# An antibody against the BAG domain of mouse BAG4

The surface this antibody Fv covers on the BAG domain of mouse BAG family molecular chaperone regulator 4 consists of two helical stretches and the loop between them. Hydrophobic side chains lie there among acids and lysines.

Target sequence: SIKKIIHVLEKVQFLEQEVEEFVGKKTDKAYWLLEEMLTKELLELDSVETGGQDSVRQARKEAVCKIQAILEKLEKKG

Starting antibody: VH: QVQLQESGPGLVKPSETLSLTCTVSGFSLSHFLVHWVRQAPGKGLEWLGVILSFGRTFYNTPFTSRLTISVDTSKNQFSLKLSSVTAADTAVYYCARALINGMDHWGQGTLVTVSS VL: EIVLTQSPDFQSVTPKEKVTITCRASQSVSGYLHWYQQKPDQSPKLLIKHAEKLMSGIPSRFSGSGSGTDFTLTINSLEAEDAATYYCQQDHGLTDTFGQGTKLEIK

Structure prediction before any mutation:
């Protein structure tokens, strides 16, 4: 479960860099691709089973918040 | 190390199907797009298509009826099939990756000759 | 289809000179224009992404500029190893396209 969250965060690290560099409009293909990829990582996190462990639940919550913040940044840039 | 390597037959007969495989390592298939690009001898680069990290494909318009790009995530492989080939399809075929924009790593290319 | 037209097709150049290659798009590609270098019998190599972003490991003598339809690749003080064919490429449209290429030779 933690390993799955770590893999998601590794993917998100690449996408965060692309969002930081993004210059364009919401109608651009690049915007749609970034948004779709980040959204799919949120869905992946939603599937993580915590097994009642607080550490896994907290790690998942932090990852979700991070991706949501990146999506908000992308939306403001578009 | 990010690596992409094309493989397949070097010779294909006219009217048959050209089949190529791109084997990848050093990056997650779920993070990156994979493009196929070709270059006829002495000519420029021609984009064929792309498969997105989640499996959706986009093909260059002249190839939409003949081209199939697919992925096998269990083997870390992407495939290209081009049907009904002619001599005009003789080229070096490349696979290349991109995160979103720009193809930052390319395979070495494989020459495919279409000849009787 | 977005057509990219490069200029010139061919240029013979002296080392240490400044070289300028242009790429003109048939319709706006915003900033989604990338430059590649291809040496004989080698795969293309990404030099510049998003019109102006120099890729890691590429010498600082390479630079890019432009947006919309008109783009420029500049080599400030050409070196012998820069002899190659250069391509622009856009990925703004649903399909990608490449320019026809610009071949630089050293004289």
């Amino acid at each position: 479960s933690i390993k799955k969250i770590i893999h998601v965060l590794e993917k998100v690290q690449f996408l965060e860099q692309e969002v930081e560099e993004f210059v364009g409009k919401k109608t651009d293909k690049a915007y749609w691709l970034l948004e779709e990829m980040l959204t799919k990582e949120l869905l992946e996190l939603d599937s993580v089973e915590t097994g009642g462990q607080d550490s896994v639940r907290q790690a998942r919550k932090e990852a979700v918040c991070k991706i949501q913040a990146i999506l908000e940044k992308l939306e403001k840039k578009g | 190390q990010v690596q992409l390597q094309e493989s397949g037959p070097g010779l294909v007969k006219p009217s048959e199907t050209l089949s190529l495989t791109c084997t990848v390592s050093g990056f997650s298939l779920s993070h990156f797009l994979v493009h196929w690009v070709r270059q006829a001898p002495g000519k420029g680069l021609e984009w064929l298509g792309v498969i997105l990290s989640f499996g959706r494909t986009f093909y260059n318009t002249p190839f939409t009826s003949r081209l199939t790009i697919s992925v096998d995530t269990s083997k870390n492989q992407f495939s290209l099939k081009l049907s009904s080939v002619t001599a005009a399809d003789t080229a070096v075929y490349y696979c290349a990756r991109a995160l979103i924009n720009g193809m930052d790593h390319w395979g070495q290319g494989t020459l495919v000759t279409v000849s009787s | 289809e977005i057509v990219l037209t490069q200029s010139p097709d061919f240029q013979s150049v002296t080392p240490k000179e400044k070289v300028t290659i242009t790429c003109r798009a048939s319709q706006s590609v915003s900033g989604y224009l990338h430059w590649y270098q291809q040496k004989p019998d080698q795969s293309p190599k990404l030099l510049i992404k998003h019109a102006e972003k120099l890729m890691s490991g590429i010498p600082s003598r390479f630079s890019g500029s432009g947006s919309g339809t008109d783009f420029t690749l500049t080599i400030n003080s050409l070196e012998a190893e820069d002899a190659a064919t250069y391509y622009c490429q856009q990925d703004h449209g649903l399909t990608d396209t490449f320019g026809q290429g610009t071949k630089l030779e050293i004289k």

Antibody residues carry HC for the heavy chain or LC for the light chain, and all others belong to the target. Numbering is sequential along each chain. All structures and binding outcomes here are computational estimates, and none has been measured. Each mutant is built from and compared with the incumbent, the best design so far.

## The helical face and its charged edges

HC Phe32 has no steady target contact, while framework residue LC Lys49 forms a salt bridge with Glu18. Does HC Phe32→Trp + LC Lys49→Asn send predicted binding up or down, or leave it flat?

Down. The tryptophan reaches Phe14, but the salt bridge disappears and HC Ile100 loses Leu33, Leu34 and Met37. Those losses probably outweigh the added aromatic contact.

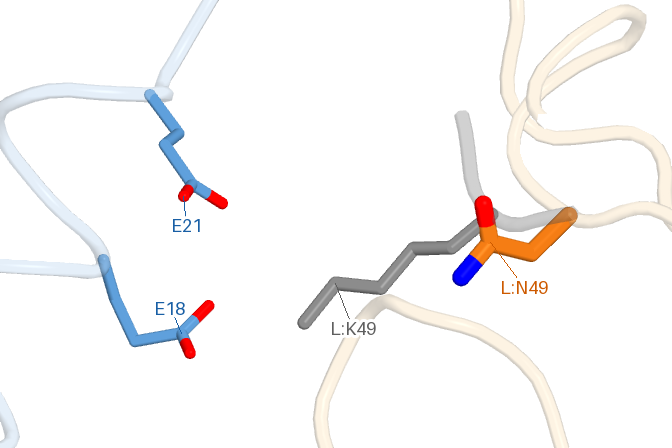
LC Lys49→Asn is shown with the old side chain gray, the new one orange, and target Glu18 and Glu21 blue. Dashes in these pictures mark polar contacts in a single prediction; the text follows the consensus of the predictions, so the two can differ.

HC Leu52 rests against Trp32 and Leu33, HC Phe54 against Trp32, Glu36 and Lys40, and HC Arg56 against Trp32. Would HC Leu52→Phe + HC Phe54→Asp + HC Arg56→His lose grip on the target?

Yes, its predicted grip loosens. HC Phe52 keeps the same partners, but the histidine has no steady contact, and the aspartate sits near Glu36. Trading aromatic packing for like-charge repulsion is a likely cost.

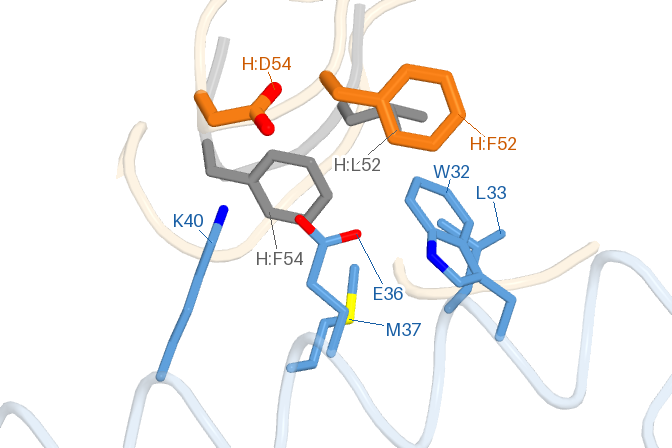
HC Phe54→Asp + HC Leu52→Phe appears with target Trp32, Leu33, Glu36 and Lys40.

HC His31 touches Lys11, and HC Arg56 touches Trp32. HC Leu99 covers Phe14, Leu15 and Glu18, while HC Ile100 meets Glu18, Ala30, Leu33, Leu34 and Met37. Would HC His31→Gln + HC Arg56→His + HC Leu99→Tyr + HC Ile100→Val hold more firmly?

No, far less firmly in the prediction. No reliable binding arrangement emerges, so contacts cannot explain the loss.

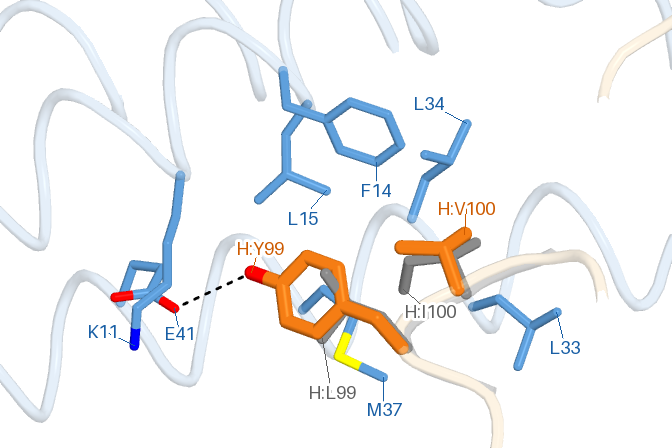
HC Leu99→Tyr + HC Ile100→Val appears near target Phe14, Leu15 and Met37, with the old binder laid onto the new pose.

HC His31 lies against Lys11, and LC Thr95 has no steady partner. Is predicted binding up, down or flat with HC His31→Asp + LC Thr95→Leu?

Up, and this mutant becomes the incumbent. The aspartate forms salt bridges with Lys11 and Lys40, despite nearby Glu41, and HC Leu33 gains Met37. LC Leu95 makes no steady contact. Charge pairing is the likeliest explanation, though the edits are not separated.

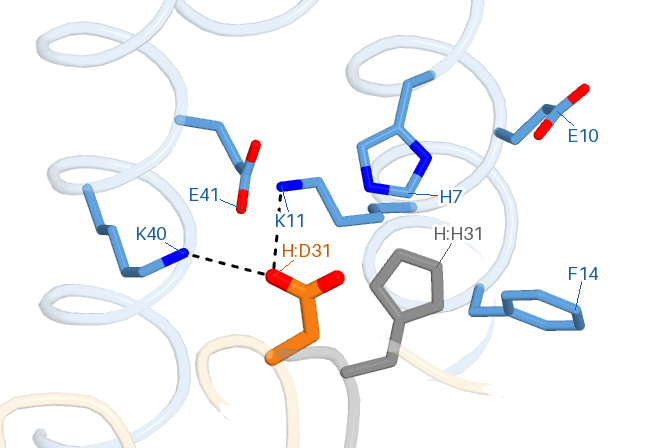
HC His31→Asp appears with target Lys11, Lys40 and Glu41.

## Around Ala30, Met37 and Glu21

HC Asn101 grazes Ala30, and LC Glu52 has no lasting contact. Would HC Asn101→Thr + LC Glu52→Ser lose grip?

Yes, the modelled grip loosens. The threonine only brushes Glu18 and Ala30, while HC Asp31 and HC Phe54 both lose Lys40. The cost may come from these shifts elsewhere.

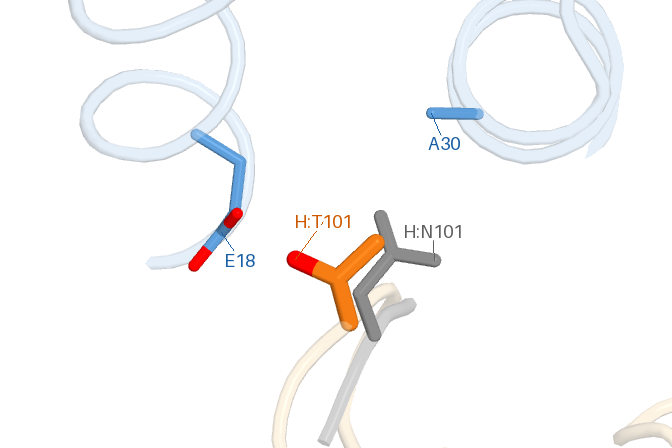
HC Asn101→Thr appears with target Glu18 and Ala30.

HC Leu33 touches Met37, HC Phe58 has no steady partner, HC Ile100 covers Ala30, Leu33, Leu34 and Met37, and HC Asn101 grazes Ala30. Would HC Leu33→Asn + HC Phe58→Tyr + HC Ile100→Val + HC Asn101→Thr hold more firmly?

No, the computed hold is far weaker. HC Asn33 and HC Val100 give up close packing with Met37, the tyrosine and threonine make only glancing contacts, and HC Asp31 loses its bridge to Lys40. Together the edits may seat this incumbent less well.

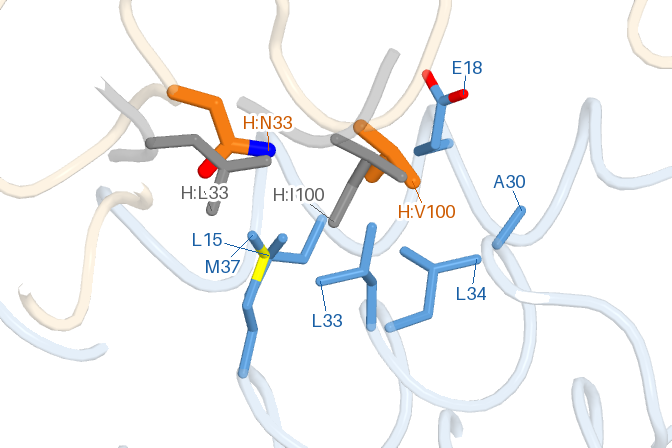
HC Ile100→Val + HC Leu33→Asn appears with target Leu33, Leu34 and Met37.

HC Ile100 covers that same hydrophobic patch, and LC Lys53 lies against Glu21 and pairs with its charge. Does HC Ile100→Val + LC Lys53→Ile move predicted binding up, down or neither?

Down. The valine keeps the patch, and LC Ile53 touches Glu21 without a salt bridge, although LC Lys49 gains one there. HC Leu33 loses Met37. Thinner packing may contribute, but the contacts give no clear cause.

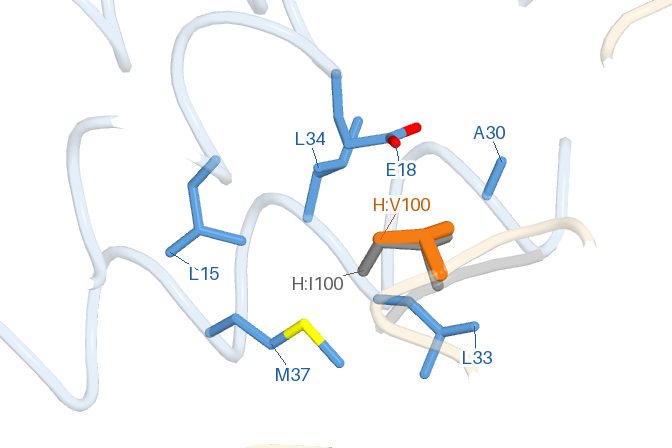
HC Ile100→Val appears with target Ala30, Leu33, Leu34 and Met37.

HC Ser53 skims Met37 and Lys40, HC Asn101 grazes Ala30, HC Met103 has no steady contact, and LC Lys53 pairs with Glu21. Would HC Ser53→Ala + HC Asn101→Thr + HC Met103→Ile + LC Lys53→Ile lose grip?

No, its predicted grip is about the same, and the incumbent stays. The alanine settles against Met37 and HC Ile100 gains Leu15 and Glu18. That packing may offset the lost salt bridge and a lost hydrogen bond from LC Tyr32 to Asp28.

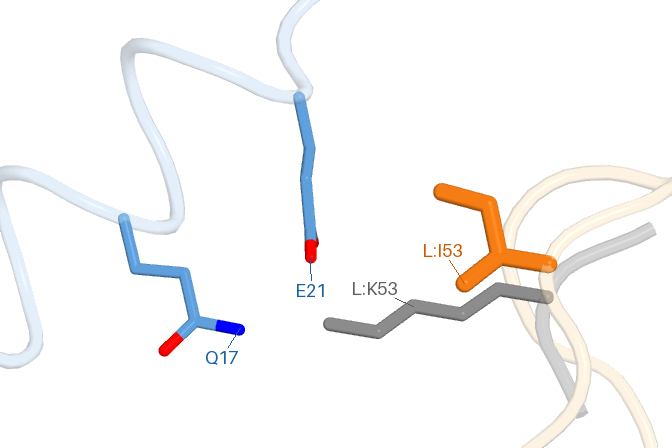
LC Lys53→Ile appears with target Gln17 and Glu21.

HC Leu52 touches Trp32 and Leu33, HC Ser53 skims Met37 and Lys40, HC Thr57 has no steady partner, and LC Lys53 pairs with Glu21. Would HC Leu52→Asp + HC Ser53→Ala + HC Thr57→Leu + LC Lys53→Ile hold more firmly?

Yes, far more firmly by prediction, making this the incumbent. Neither HC Asp52 nor HC Leu57 makes steady contact, the alanine only skims the target, and LC Ile53 rests on Glu21. HC Phe54, however, gains Leu33 and Met37. The alanine and isoleucine also occur in the preceding mutant, so the other two edits may help by reseating CDR-H2, the loop that carries HC Phe54.

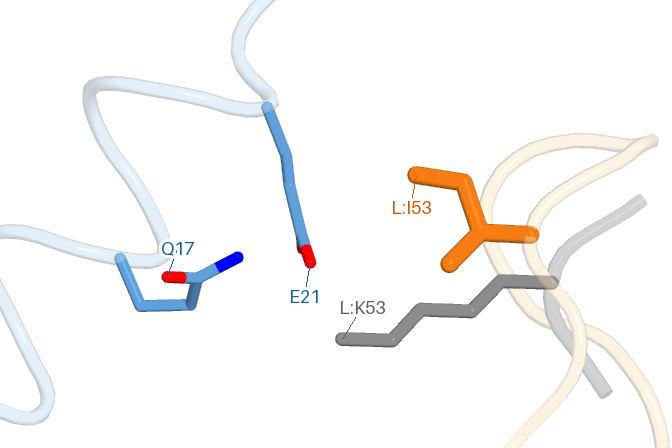
LC Lys53→Ile is drawn beside target Gln17 and Glu21.

## The hydrophobic patch and the connecting loop

HC Leu99 covers Phe14, Leu15 and Glu18, LC Lys49 bridges Glu18 and Glu21, and LC Ile53 touches Glu21. Is computed binding up, down or flat with HC Leu99→Met + LC Lys49→Arg + LC Ile53→Tyr?

Sharply down. The arginine preserves both bridges, but the methionine loses Leu15 and the tyrosine merely brushes Glu21 and Val23. Branched aliphatic side chains may fit these sites better.

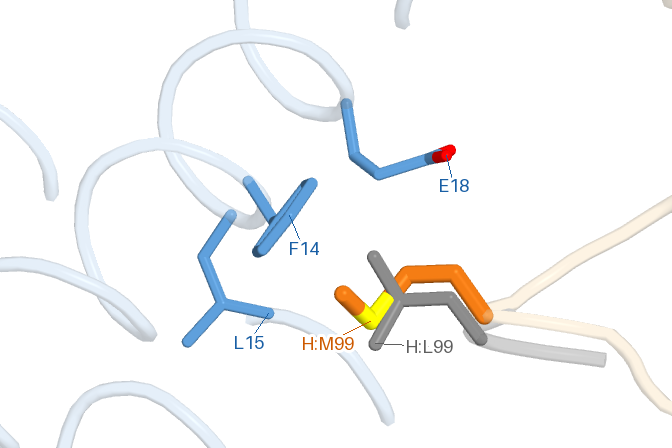
HC Leu99→Met appears with target Phe14, Leu15 and Glu18.

HC Arg56 now pairs with Glu36. LC Tyr32 hydrogen-bonds to Asp28 and lies against it and Ala30, LC Ile53 touches Glu21, and LC Asp96 grazes Lys29. Would HC Arg56→Leu + LC Tyr32→Phe + LC Ile53→His + LC Asp96→Tyr lose grip?

Yes, its predicted grip loosens greatly. The antibody cannot be placed with confidence. Removing the arginine's charge and the tyrosine's hydroxyl could matter, but the cause is unresolved.

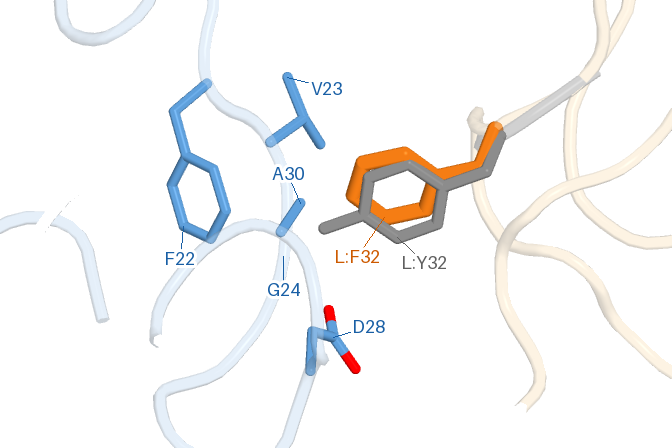
LC Tyr32→Phe appears with target Val23, Asp28 and Ala30.

HC Leu33 touches the target's Leu33, and HC Ile100 meets Glu18, Ala30, Leu33, Leu34 and Met37. HC Val34 and HC Ala98 have no steady contacts. Would HC Leu33→Asn + HC Val34→Leu + HC Ala98→Ser + HC Ile100→Val hold more firmly?

Yes, slightly more firmly in the model, and all four edits carry forward. The asparagine and valine pack less extensively, the other two still lack steady contacts, and LC Asp96 regains a salt bridge with Lys29. That bridge may compensate, but the contacts explain little of the gain.

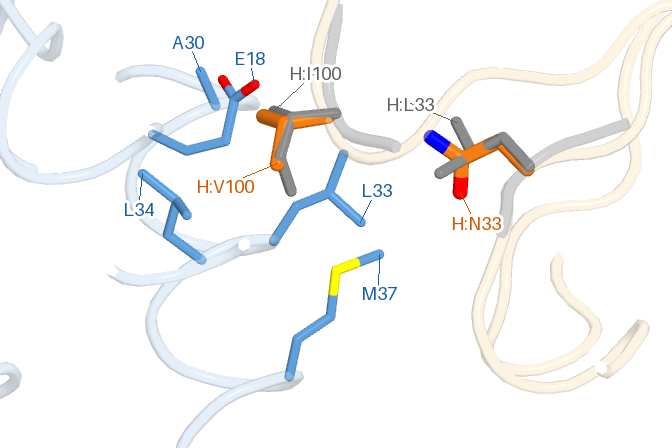
HC Ile100→Val + HC Leu33→Asn appears with target Glu18, Ala30, Leu33 and Leu34.

HC Asp31 bridges Lys11 and Lys40, and HC Val100 touches Glu18, Ala30 and Leu34. Does HC Asp31→His + HC Val100→Ile send predicted binding up or down, or leave it flat?

Far down. The isoleucine recovers Leu33 and Met37, while the histidine packs and hydrogen-bonds with Lys11 but forms neither bridge. A loss despite broader packing supports the inference that the acid matters.

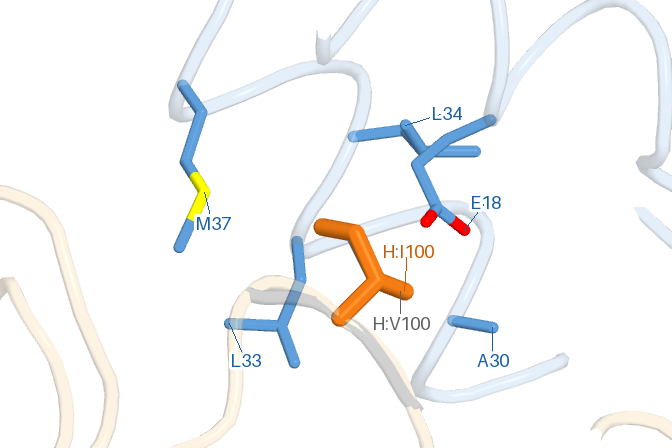
HC Val100→Ile appears with target Ala30, Leu33, Leu34 and Met37.

HC Phe58 has no steady partner, HC Asn101 grazes Ala30, and LC Ser30 grazes Val23. Would HC Phe58→Tyr + HC Asn101→Thr + LC Ser30→Gly lose grip?

No, its predicted grip tightens, and it becomes the incumbent. The tyrosine brushes Trp32, the threonine brushes Ala30, and the glycine has no steady contact, none of which explains the gain. This design contains all four edits of the earlier, much poorer mutant with HC Asn33, HC Tyr58, HC Val100 and HC Thr101, so their effect appears to depend on the surrounding sequence.

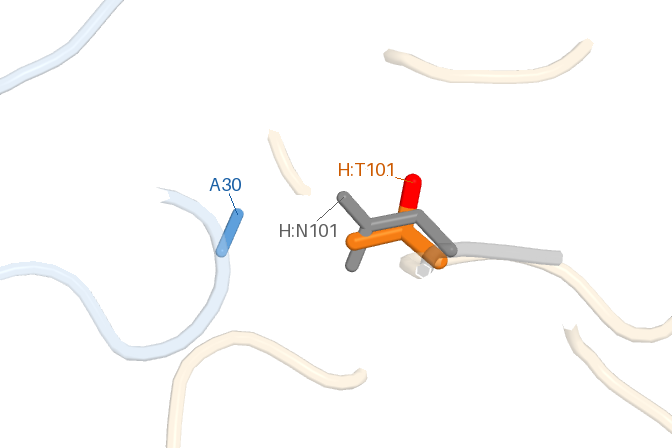
HC Asn101→Thr appears with target Ala30.

## The stretch from Trp32 to Lys40

HC Phe54 lies across Leu33, Glu36, Met37 and Lys40, HC Leu99 covers Phe14, Leu15 and Glu18, and LC Tyr32 engages Asp28 and Ala30. Would HC Phe54→Lys + HC Leu99→Trp + LC Tyr32→Asn hold more firmly?

No, the expected hold is far weaker. No dependable pose is found. Changing three packing sites at once may be too disruptive, and no single edit can be blamed.

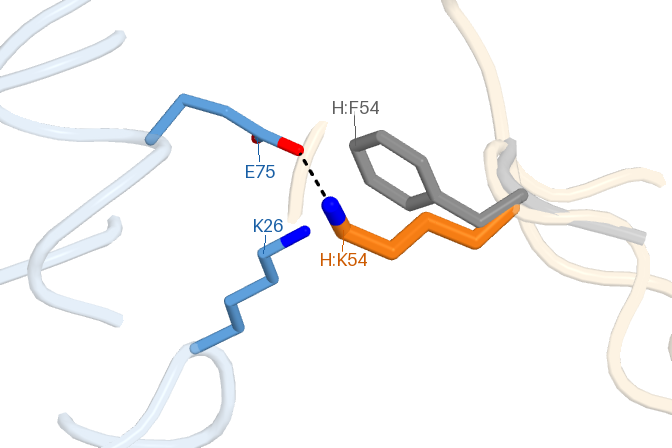
HC Phe54→Lys appears with target Lys26 and Glu75, with the old binder laid onto the new pose.

HC Phe54 covers Leu33, Glu36, Met37 and Lys40, and LC Leu94 rests on Trp32. Is predicted binding up, down or flat with HC Phe54→Glu + LC Leu94→Tyr?

Steeply down. The glutamate pairs with Lys40 but sits near Glu36 and gives up the ring's packing. The tyrosine meets Lys29 in place of Trp32, and the bridges from HC Asp31 to Lys40 and LC Asp96 to Lys29 disappear. As with aspartate earlier, an acid seems a poor substitute for HC Phe54.

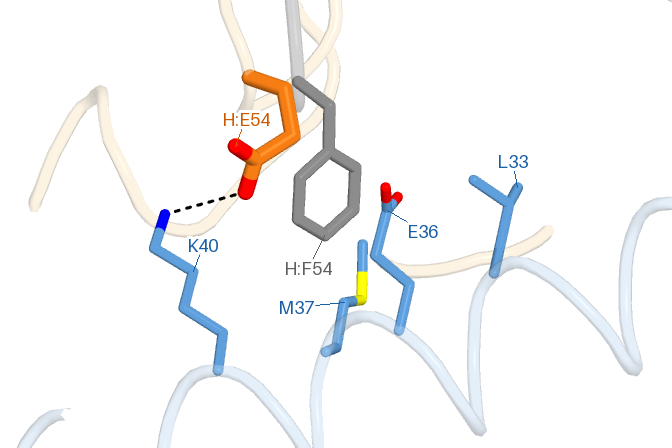
HC Phe54→Glu appears with target Leu33, Glu36, Met37 and Lys40.

HC Asp31 bridges Lys11 and Lys40, HC Asp52 grazes Leu33, HC Phe54 covers the same stretch, and HC Arg56 touches Trp32 and pairs with Glu36. Would HC Asp31→Tyr + HC Asp52→Leu + HC Phe54→His + HC Arg56→Tyr lose grip?

Yes, the computed grip is much looser. HC Tyr31 hydrogen-bonds to His7, the leucine makes only light contact, and HC Tyr56 keeps Trp32. HC His54 packs broadly and hydrogen-bonds to Glu36 and the Met37 backbone. These contacts apparently cannot replace the lost salt bridges.

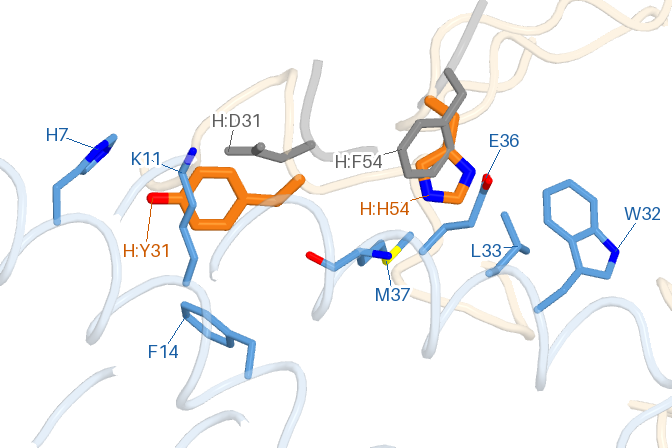
HC Phe54→His + HC Asp31→Tyr appears with target His7, Lys11, Glu36 and Met37.

## The light chain along Phe22 to Ala30

LC Tyr32 hydrogen-bonds to Asp28 and lies against it and Ala30, while LC His50 hydrogen-bonds to the Val23 backbone. Would LC Tyr32→Asn + LC His50→Tyr hold more firmly?

No, less firmly by prediction. The shorter asparagine hardly reaches Asp28 and Ala30, and the new tyrosine rests on Glu21 and Phe22. That packing probably does not repay the lost hydrogen bonds to the loop.

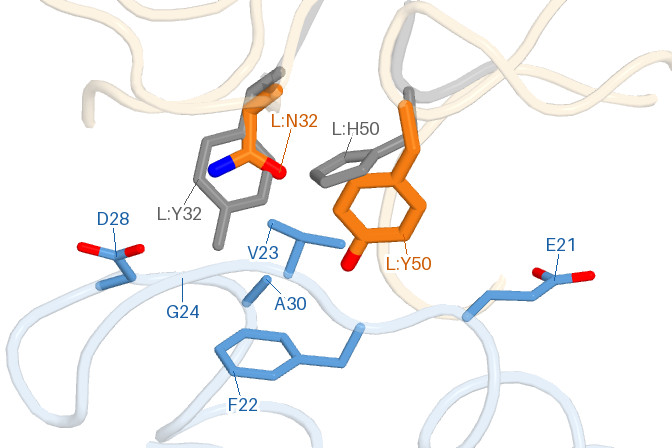
LC Tyr32→Asn + LC His50→Tyr appears with target Glu21, Phe22, Val23 and Asp28.

HC Met103 has no steady contact, and LC Gly93 hydrogen-bonds through its backbone to Lys29. Is modelled binding up, down or flat with HC Met103→Ile + LC Gly93→Thr?

Flat, so the incumbent stays. The isoleucine finds no steady partner and the threonine keeps the hydrogen bond, presumably because a backbone contact needs no particular side chain.

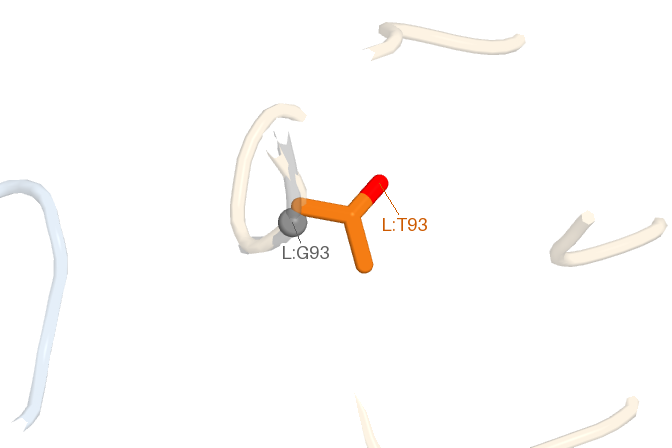
LC Gly93→Thr appears with no target residue close enough to draw.

## The whole interface

The best design overall is the incumbent established by HC Phe58→Tyr + HC Asn101→Thr + LC Ser30→Gly, and it is predicted to bind far better than the starting antibody.

Final antibody: VH: QVQLQESGPGLVKPSETLSLTCTVSGFSLSDFNLHWVRQAPGKGLEWLGVIDAFGRLYYNTPFTSRLTISVDTSKNQFSLKLSSVTAADTAVYYCARSLVTGMDHWGQGTLVTVSS VL: EIVLTQSPDFQSVTPKEKVTITCRASQSVGGYLHWYQQKPDQSPKLLIKHAEILMSGIPSRFSGSGSGTDFTLTINSLEAEDAATYYCQQDHGLLDTFGQGTKLEIK

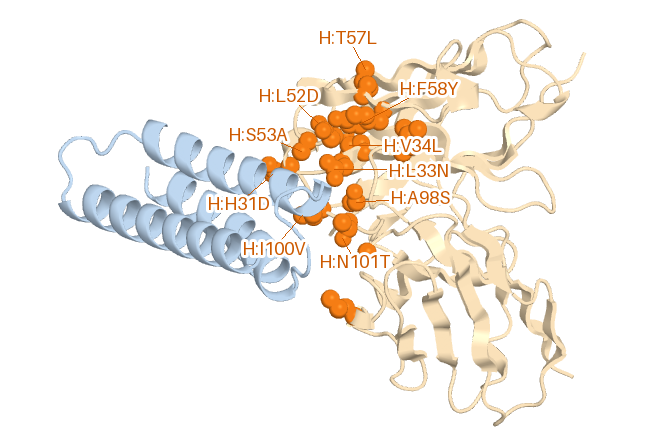
The final complex shows the target in pale blue and the binder in pale orange, with side chains that differ from the start as orange spheres.

The predictions favor hydrophobic packing on the helices: phenylalanine at HC 54 over Leu33 and Met37, leucine at HC 99 against Phe14 and Leu15, and valine or isoleucine at HC 100 by Ala30 and Leu34.

Around that packing they favor complementary charges: HC Asp31 for Lys11 and Lys40, HC Arg56 for Glu36, LC Lys49 for Glu18 and Glu21, and LC Asp96 for Lys29. At the target's loop they favor hydrogen-bonding rings, LC Tyr32 for Asp28 and LC His50 for the Val23 backbone. LC 93 tolerates glycine or threonine.

They disfavor mutants that put a charge at HC 54, remove the acid at HC 31, replace HC Leu99 with a longer or bulkier residue, or give up the hydrogen bonds to the loop. These preferences are inferred from grouped edits, and positions with little direct contact may matter too, so an edit is best judged in the sequence that will carry it.